The target is an ASCH domain-containing protein from Deinococcus: MTRTEIRGLTLRHPWAWAFQTAGKDVENRTWHPSRQGGSVGMFLALHGGSDKINSDYANEIMDALVWMEWQGCNLPSIHPNSLSAVVHSGIIAVAQLVDVRRDSPSPWAAQNQYHWCLKVTPLPEAVPHRGAQGLWTLEPEALARVRELYQAVSA

The starting design was a 94-residue minibinder: MKNKVYKLIDKLEKSKNAADKMEKVIEKITDKFGLDDYKKKLDKIKELRKKSKDPDSENIRRAYQLILYQIVFNADEKELKELLKEVKKQLKKD

Structure prediction before any mutation:
Amino acid sequence: MTRTEIRGLTLRHPWAWAFQTAGKDVENRTWHPSRQGGSVGMFLALHGGSDKINSDYANEIMDALVWMEWQGCNLPSIHPNSLSAVVHSGIIAVAQLVDVRRDSPSPWAAQNQYHWCLKVTPLPEAVPHRGAQGLWTLEPEALARVRELYQAVSA
Amino acid sequence: MKNKVYKLIDKLEKSKNAADKMEKVIEKITDKFGLDDYKKKLDKIKELRKKSKDPDSENIRRAYQLILYQIVFNADEKELKELLKEVKKQLKKD
């Protein structure tokens, strides 16, 4: 089996959940992946950040959910009393970068962004990991676990 | 009190003409308390609603429901009491 290079990408909530469970297929960034050695065809370990949610962050999550409704994203019902349902921490999916454009027709595409078009494969369990900015290198043990889990759902 | 209001908002979302009822509640609360940020969200949904094939679609009802949830989440006691009153008023219609 061919070893696949996988770089980490940290997402704020609820965007990790959105990739894992809501069909999100575009990551919006102000920078092109090539700024950090990325290119079309690369794989990403999609990482949800800390599950510690204060009031300001809860409002940020609710703003994001409203935006998803504005965009016509197909969302399940979500209550403020169950925001934990959209807070998914750790490495929760592997995605392949299939295109980078500025004009994606996806409802997940935000204005004035690079649209990282992704083929997302959710993992059967989360791999704990700290996050970092940009495209980051996984700890060796976490990378091995991510590859194992990805192979299990891809076979 | 907040949990009670959340439950009544859920009931309102399932009621007949839910989008109209929720829009009226949001309008009343945002006007009374000068909640400009929510008024902007309301106006955006109203524009999307004008262009919609179904002005009471699940998508529109959920958008209004989420705005109401956020108002409740951030509400002080005075705002919450008025919100409770307006939600109950709309629930009694039909």

The site comprised a helical stretch of the target, from Ser55 to Trp70, and the following loop out to Asn81. The binder's fourth helix lay along this surface, its third gathered around target Trp70, and its first reached the end of the loop. All structures and binding outcomes here were computed, and none was tested by experiment. Each mutant was compared with the template, meaning the best design up to that point.

Predicted binding by the Q70R mutant trailed far behind that of the template. Binder Gln70, on helix 4, had hydrogen-bonded to target Asn59 and Asp63 while resting against Met62. With arginine there, the complex could not be modelled reliably, so the longer side chain may have been a poor fit.

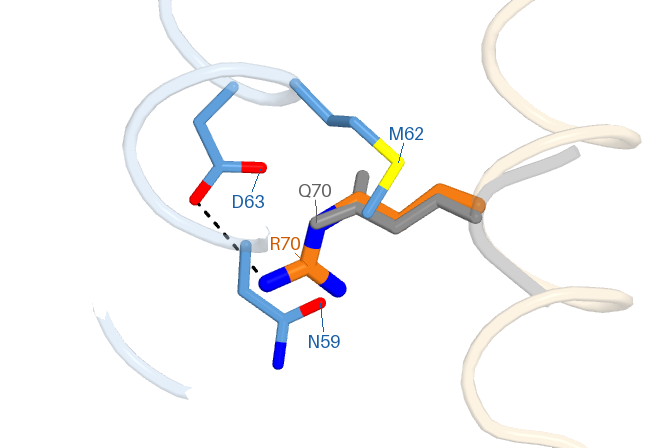
Q70R, with the old side chain in gray, the new one in orange, and target Asn59, Met62 and Asp63 in blue. Throughout, dashed lines are the polar contacts of just the one model drawn; some don't hold up in repeat predictions, and the text doesn't count them.

K41H probably left the binder holding the target less tightly, according to the prediction. Binder Lys41, on helix 3, had formed a salt bridge with target Asp63 and leaned on Trp70. The mutant had no dependable docking arrangement, but a shorter, mostly neutral histidine would be expected to lose that charge pairing.

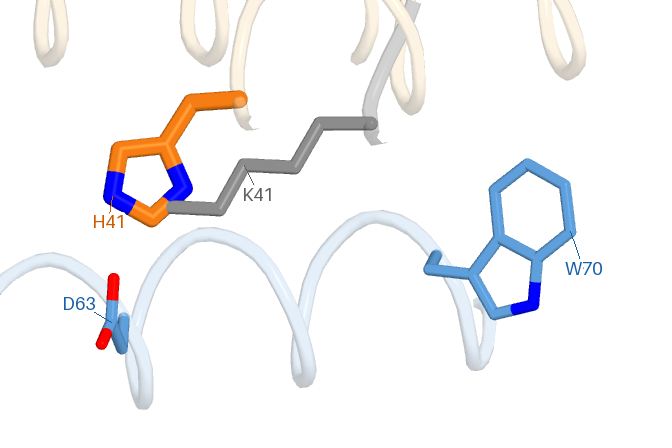
K41H beside target Asp63 and Trp70.

With Q70S engineered in, the binder was predicted to be a looser partner. No trustworthy model of the complex emerged. Serine is polar like glutamine, but it is probably too short to reach target Asn59 and Asp63 or to cover Met62.

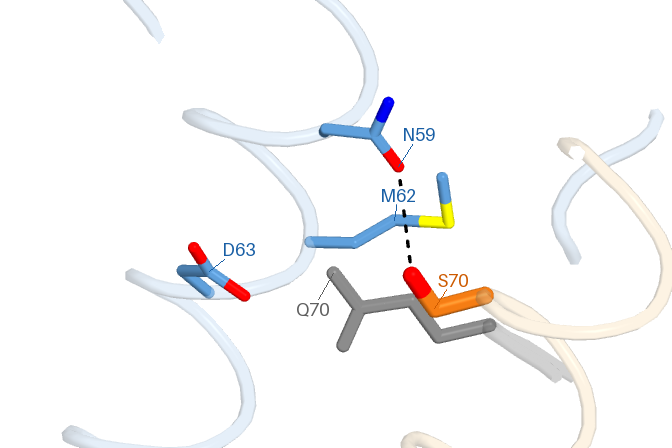
Q70S with target Asn59, Met62 and Asp63.

Modelling A63R suggested much poorer binding. Binder Ala63, on helix 4, had only grazed target Glu69. An arginine might seem a natural partner for that acid, yet the mutant could not be placed on the target with any certainty, leaving no new contacts to explain the loss.

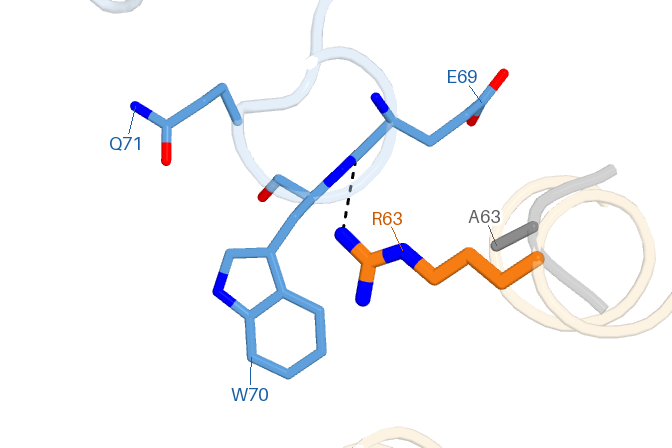
A63R near target Glu69, Trp70 and Gln71.

Computed binding by the R62K mutant resembled that of the template. Binder Arg62, on helix 4, had lain against target Glu69 and hydrogen-bonded to the backbone of Leu75. Lysine kept only the Glu69 contact, and the bond from binder Asp10 to target His79 also disappeared. Apparently neither hydrogen bond was essential. The template kept its arginine.

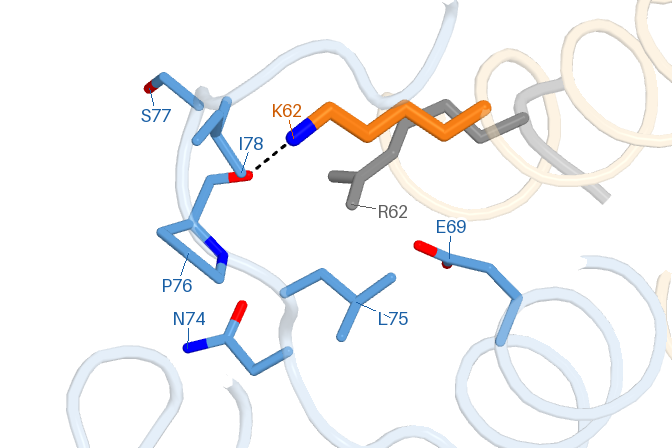
R62K with target Glu69 and the loop from Asn74 to Ile78.

In the prediction, A63F left the binder attached about as tightly as before, and it was not retained. Phenylalanine pressed against target Glu69 and Trp70, and binder Tyr6 picked up target His79. Meanwhile, binder Asp10, Ile45 and Leu66 lost their respective contacts with target His79, Trp70 and Leu65, so gains and losses may have cancelled. Since a large ring was tolerated, bulk alone seems unlikely to explain the arginine result here.

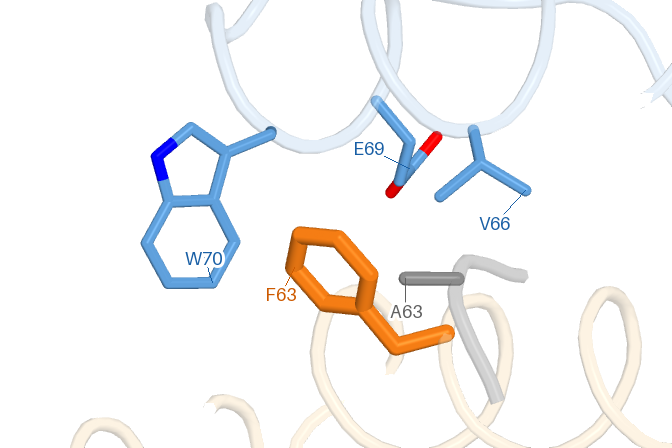
A63F alongside target Val66, Glu69 and Trp70.

Introducing K44E gave the target a looser predicted partner. Both lysine and glutamate at this helix 3 position lay against target Trp70, so the contacts did not account for the difference. One possibility is that a negative charge is unwelcome near a target helix carrying Asp63 and Glu69.

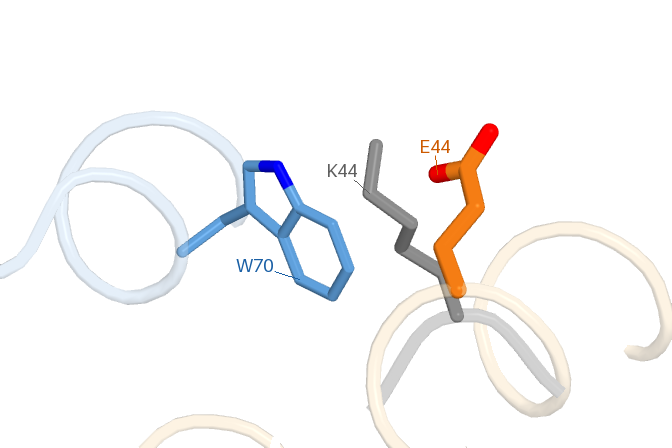
K44E next to target Trp70.

The calculation for R62W pointed to much poorer binding. Where binder Arg62 had met target Glu69 and the Leu75 backbone, tryptophan yielded no credible bound structure. Taken with the tolerance for lysine, this suggests that the position suits a flexible, positive side chain better than a broad, rigid ring.

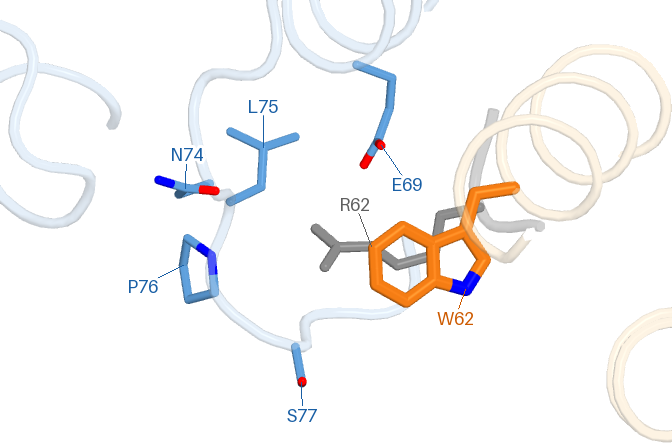
R62W with target Glu69 and the loop from Asn74 to Ser77.

Predicted binding by the Y38Q mutant far surpassed that of the template. Neither tyrosine nor glutamine at this helix 3 position made lasting contact with the target, although binder Ile67 now settled against target Val66. The replacement may have changed how the binder's helices sat together, but direct contacts did little to explain so large an effect. This mutant became the template.

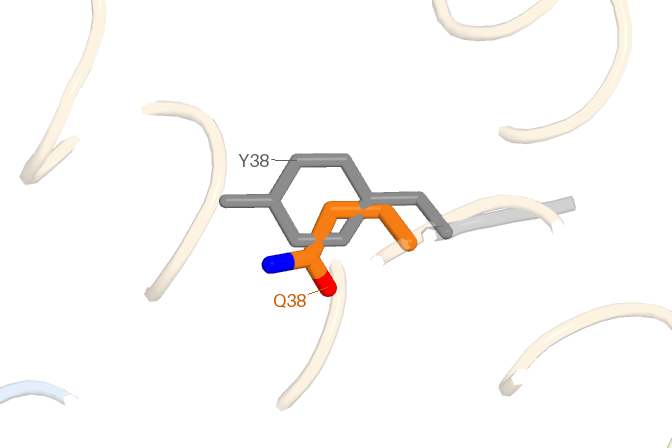
Y38Q, with no target residue close enough to be drawn.

On the new template, Q70R was expected to leave the binder holding on far less tightly. This time arginine could be placed, touching target Asn59, Met62 and Asp63 and forming a salt bridge with the aspartate. Glutamine's hydrogen bonds were gone, however, and binder Ile67 had come away from target Val66. The added charge pair apparently could not make up for them.

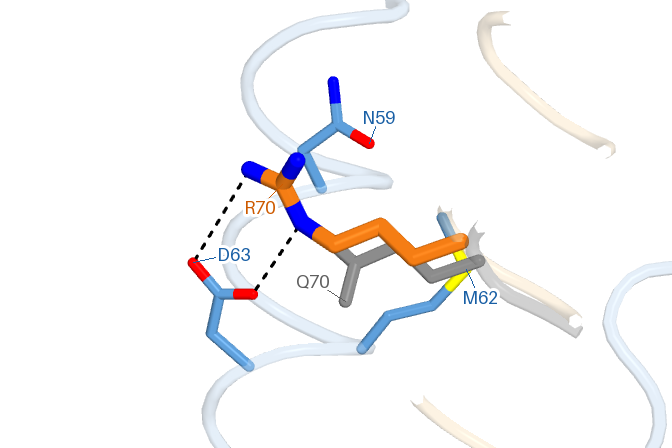
Q70R among target Asn59, Met62 and Asp63.

A binder carrying K41Q was computed to be a much looser partner. In this template, binder Lys41 paired with target Asp63 and touched Val66. Glutamine offered just a hydrogen bond to Asp63, while binder Leu66 gained a contact with target Glu69. As with histidine, the likely cost was the missing positive charge.

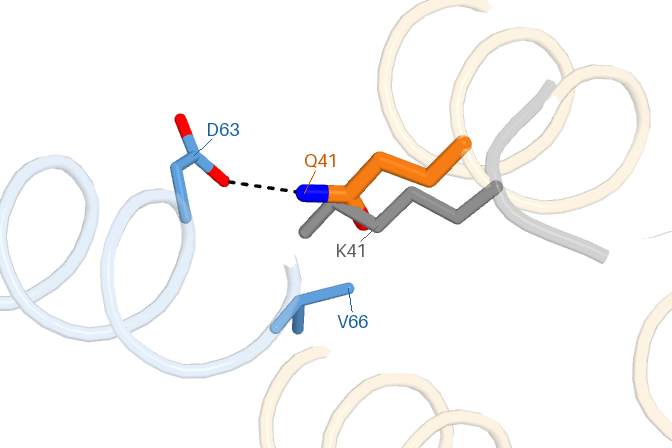
K41Q beside target Asp63 and Val66.

Modelling L48Y suggested poorer binding. Leucine and tyrosine at this helix 3 position both rested on target Trp70. Elsewhere, target Glu69 gained a contact with binder Leu66 but lost its hydrogen bond to binder Asn59, hinting that the larger ring disturbed the neighboring fit.

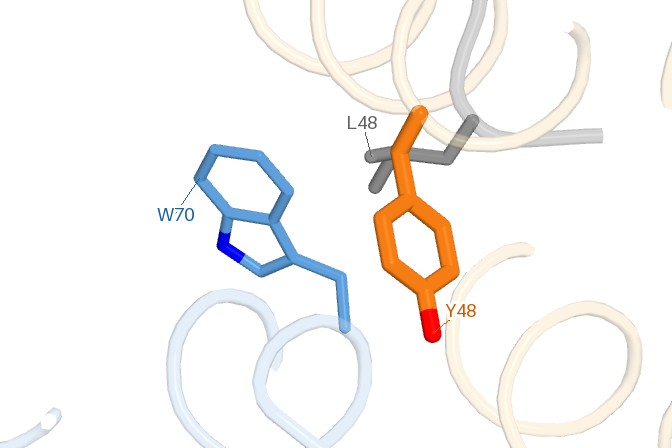
L48Y next to target Trp70.

Computed binding by the F73L mutant fell short of the template's. Binder Phe73, on helix 4, had covered target Ala58, Asn59 and Met62, which the smaller leucine merely brushed. A new hydrogen bond from binder Gln70 to the backbone of target Asn59 seemingly did not repay the lost packing.

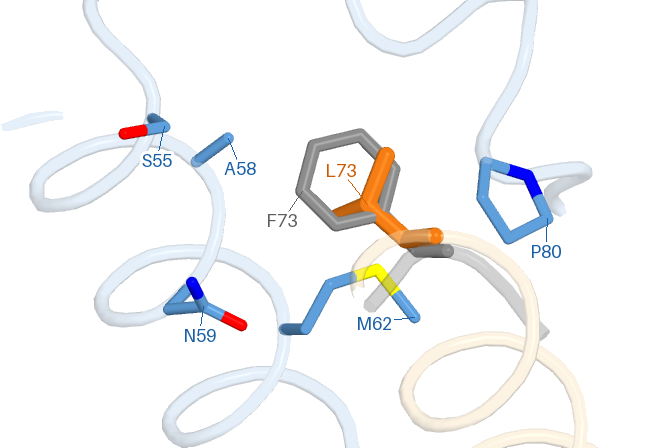
F73L with target Ser55, Ala58, Asn59, Met62 and Pro80.

K44H probably left the binder gripping the target more tightly, going by the prediction. Histidine lay against target Trp70 as lysine had, and binder Lys41 now touched that tryptophan too. A compact aromatic ring may suit the indole better than either lysine or glutamate does. K44H joined Y38Q in the template.

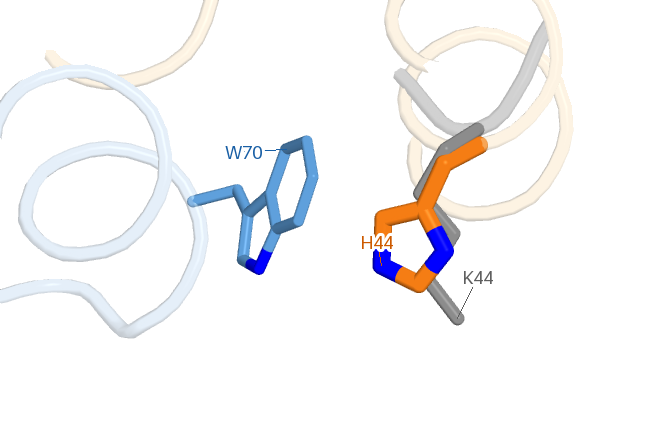
K44H beside target Trp70.

Engineered into this template, Q70R made for a far looser predicted partner. Arginine again traded glutamine's hydrogen bonds for packing and a salt bridge to target Asp63. Binder Lys41 shifted its packing from target Val66 to Asp63, and binder Asn59 lost its bonds to target Glu69 and the Cys73 backbone. Accommodating arginine seemed to unsettle even distant parts of the interface.

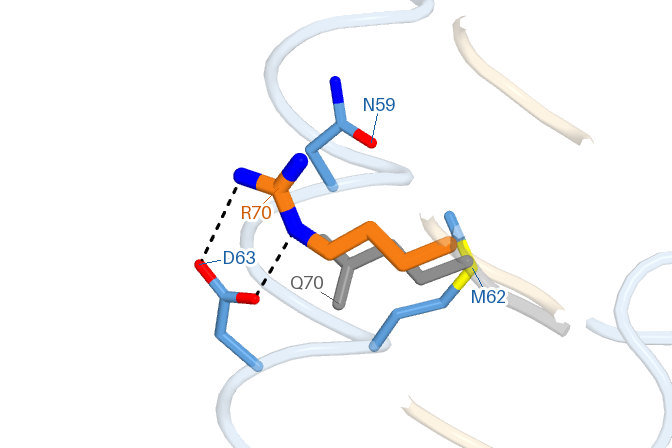
Q70R alongside target Asn59, Met62 and Asp63.

The calculation for N59W indicated poorer binding. Binder Asn59, on helix 4, had sat against target Gly72 and hydrogen-bonded to Glu69 and the backbone of Cys73. Tryptophan exchanged all this for contact with target Trp70, and binder Phe73 lost touch with the target's own Asn59. A small amide probably better matches the polar groups exposed where the target helix ends.

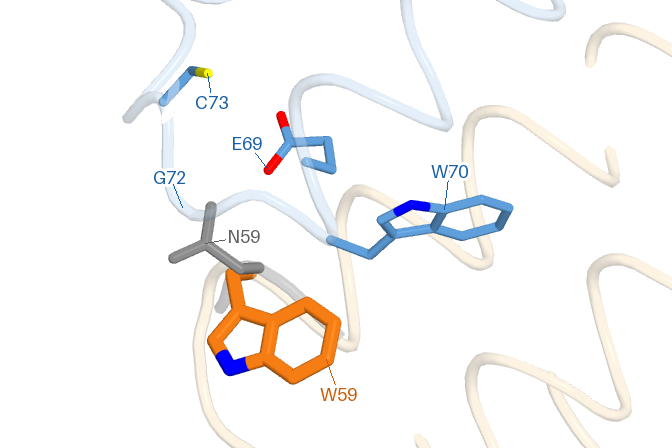
N59W with target Glu69, Trp70, Gly72 and Cys73.

Predicted binding by the I45S mutant surpassed that of the template. Binder Ile45, on helix 3, had made a nonpolar contact with target Trp70, whereas serine formed a hydrogen bond to it. Tryptophan's ring has an NH that a hydroxyl can pair with, and this may have outweighed the lost contact between binder Lys41 and target Val66. I45S was carried forward.

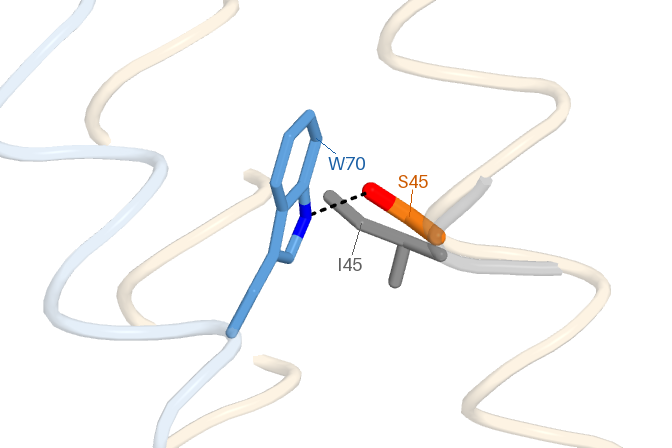
I45S next to target Trp70.

N3E was predicted to leave binding about as tight as before. Binder Asn3, on helix 1, had hydrogen-bonded to target Asn81, which glutamate scarcely reached. That bond at the rim of the site apparently mattered little, and the template stayed as it was.

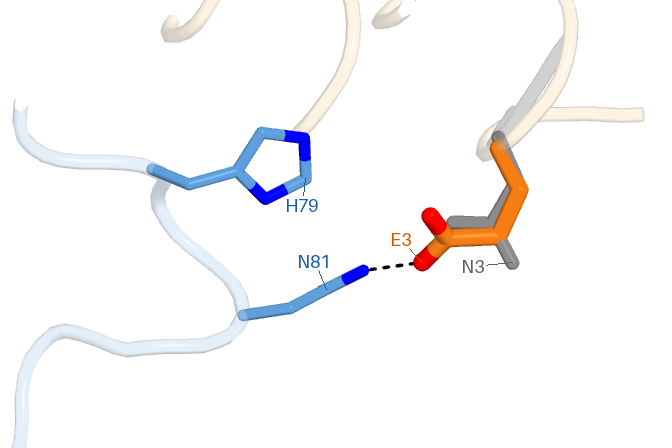
N3E near target His79 and Asn81.

The best design overall combined Y38Q, K44H and I45S. Its interface was modelled with confidence, and its predicted binding was far better than that of the starting design.

Its sequence was: MKNKVYKLIDKLEKSKNAADKMEKVIEKITDKFGLDDQKKKLDHSKELRKKSKDPDSENIRRAYQLILYQIVFNADEKELKELLKEVKKQLKKD

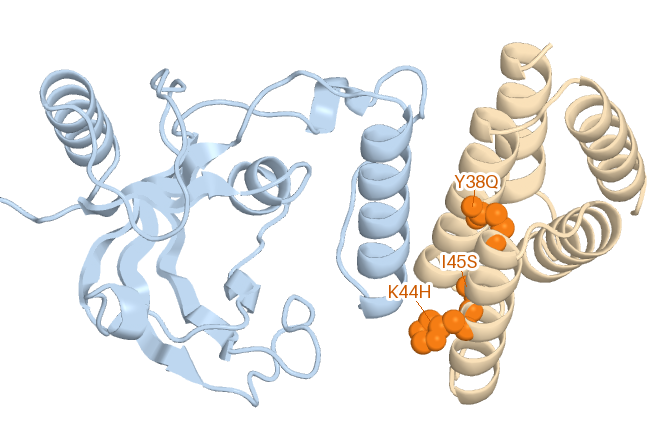
The whole final complex, with the target in pale blue, the binder in pale orange, and the side chains changed by Y38Q, K44H and I45S as orange spheres.

The predictions favor a binder whose fourth helix matches the target helix closely. They call for glutamine at binder position 70 to bond with target Asn59 and Asp63, and a broad ring at 73 to cover target Ala58 and Met62. Where the target helix turns into loop, they prefer a small amide at binder position 59 and a flexible, positive side chain at 62. Binder Leu66, Ile67, Tyr69 and Asn74, with Tyr6 on helix 1, filled out the modelled interface, though none was varied.

On helix 3, the predictions favor lysine at 41 opposite target Asp63, and a mixed setting for target Trp70, made of histidine at binder position 44, a small hydroxyl at 45 and leucine at 48. Away from direct contact, they strongly prefer glutamine to tyrosine at binder position 38. The binder replacements they disfavor are arginine or serine at 70, arginine at 63, loss of the charge at 41, glutamate at 44, leucine at 73, and large aromatic rings at 48, 59 or 62.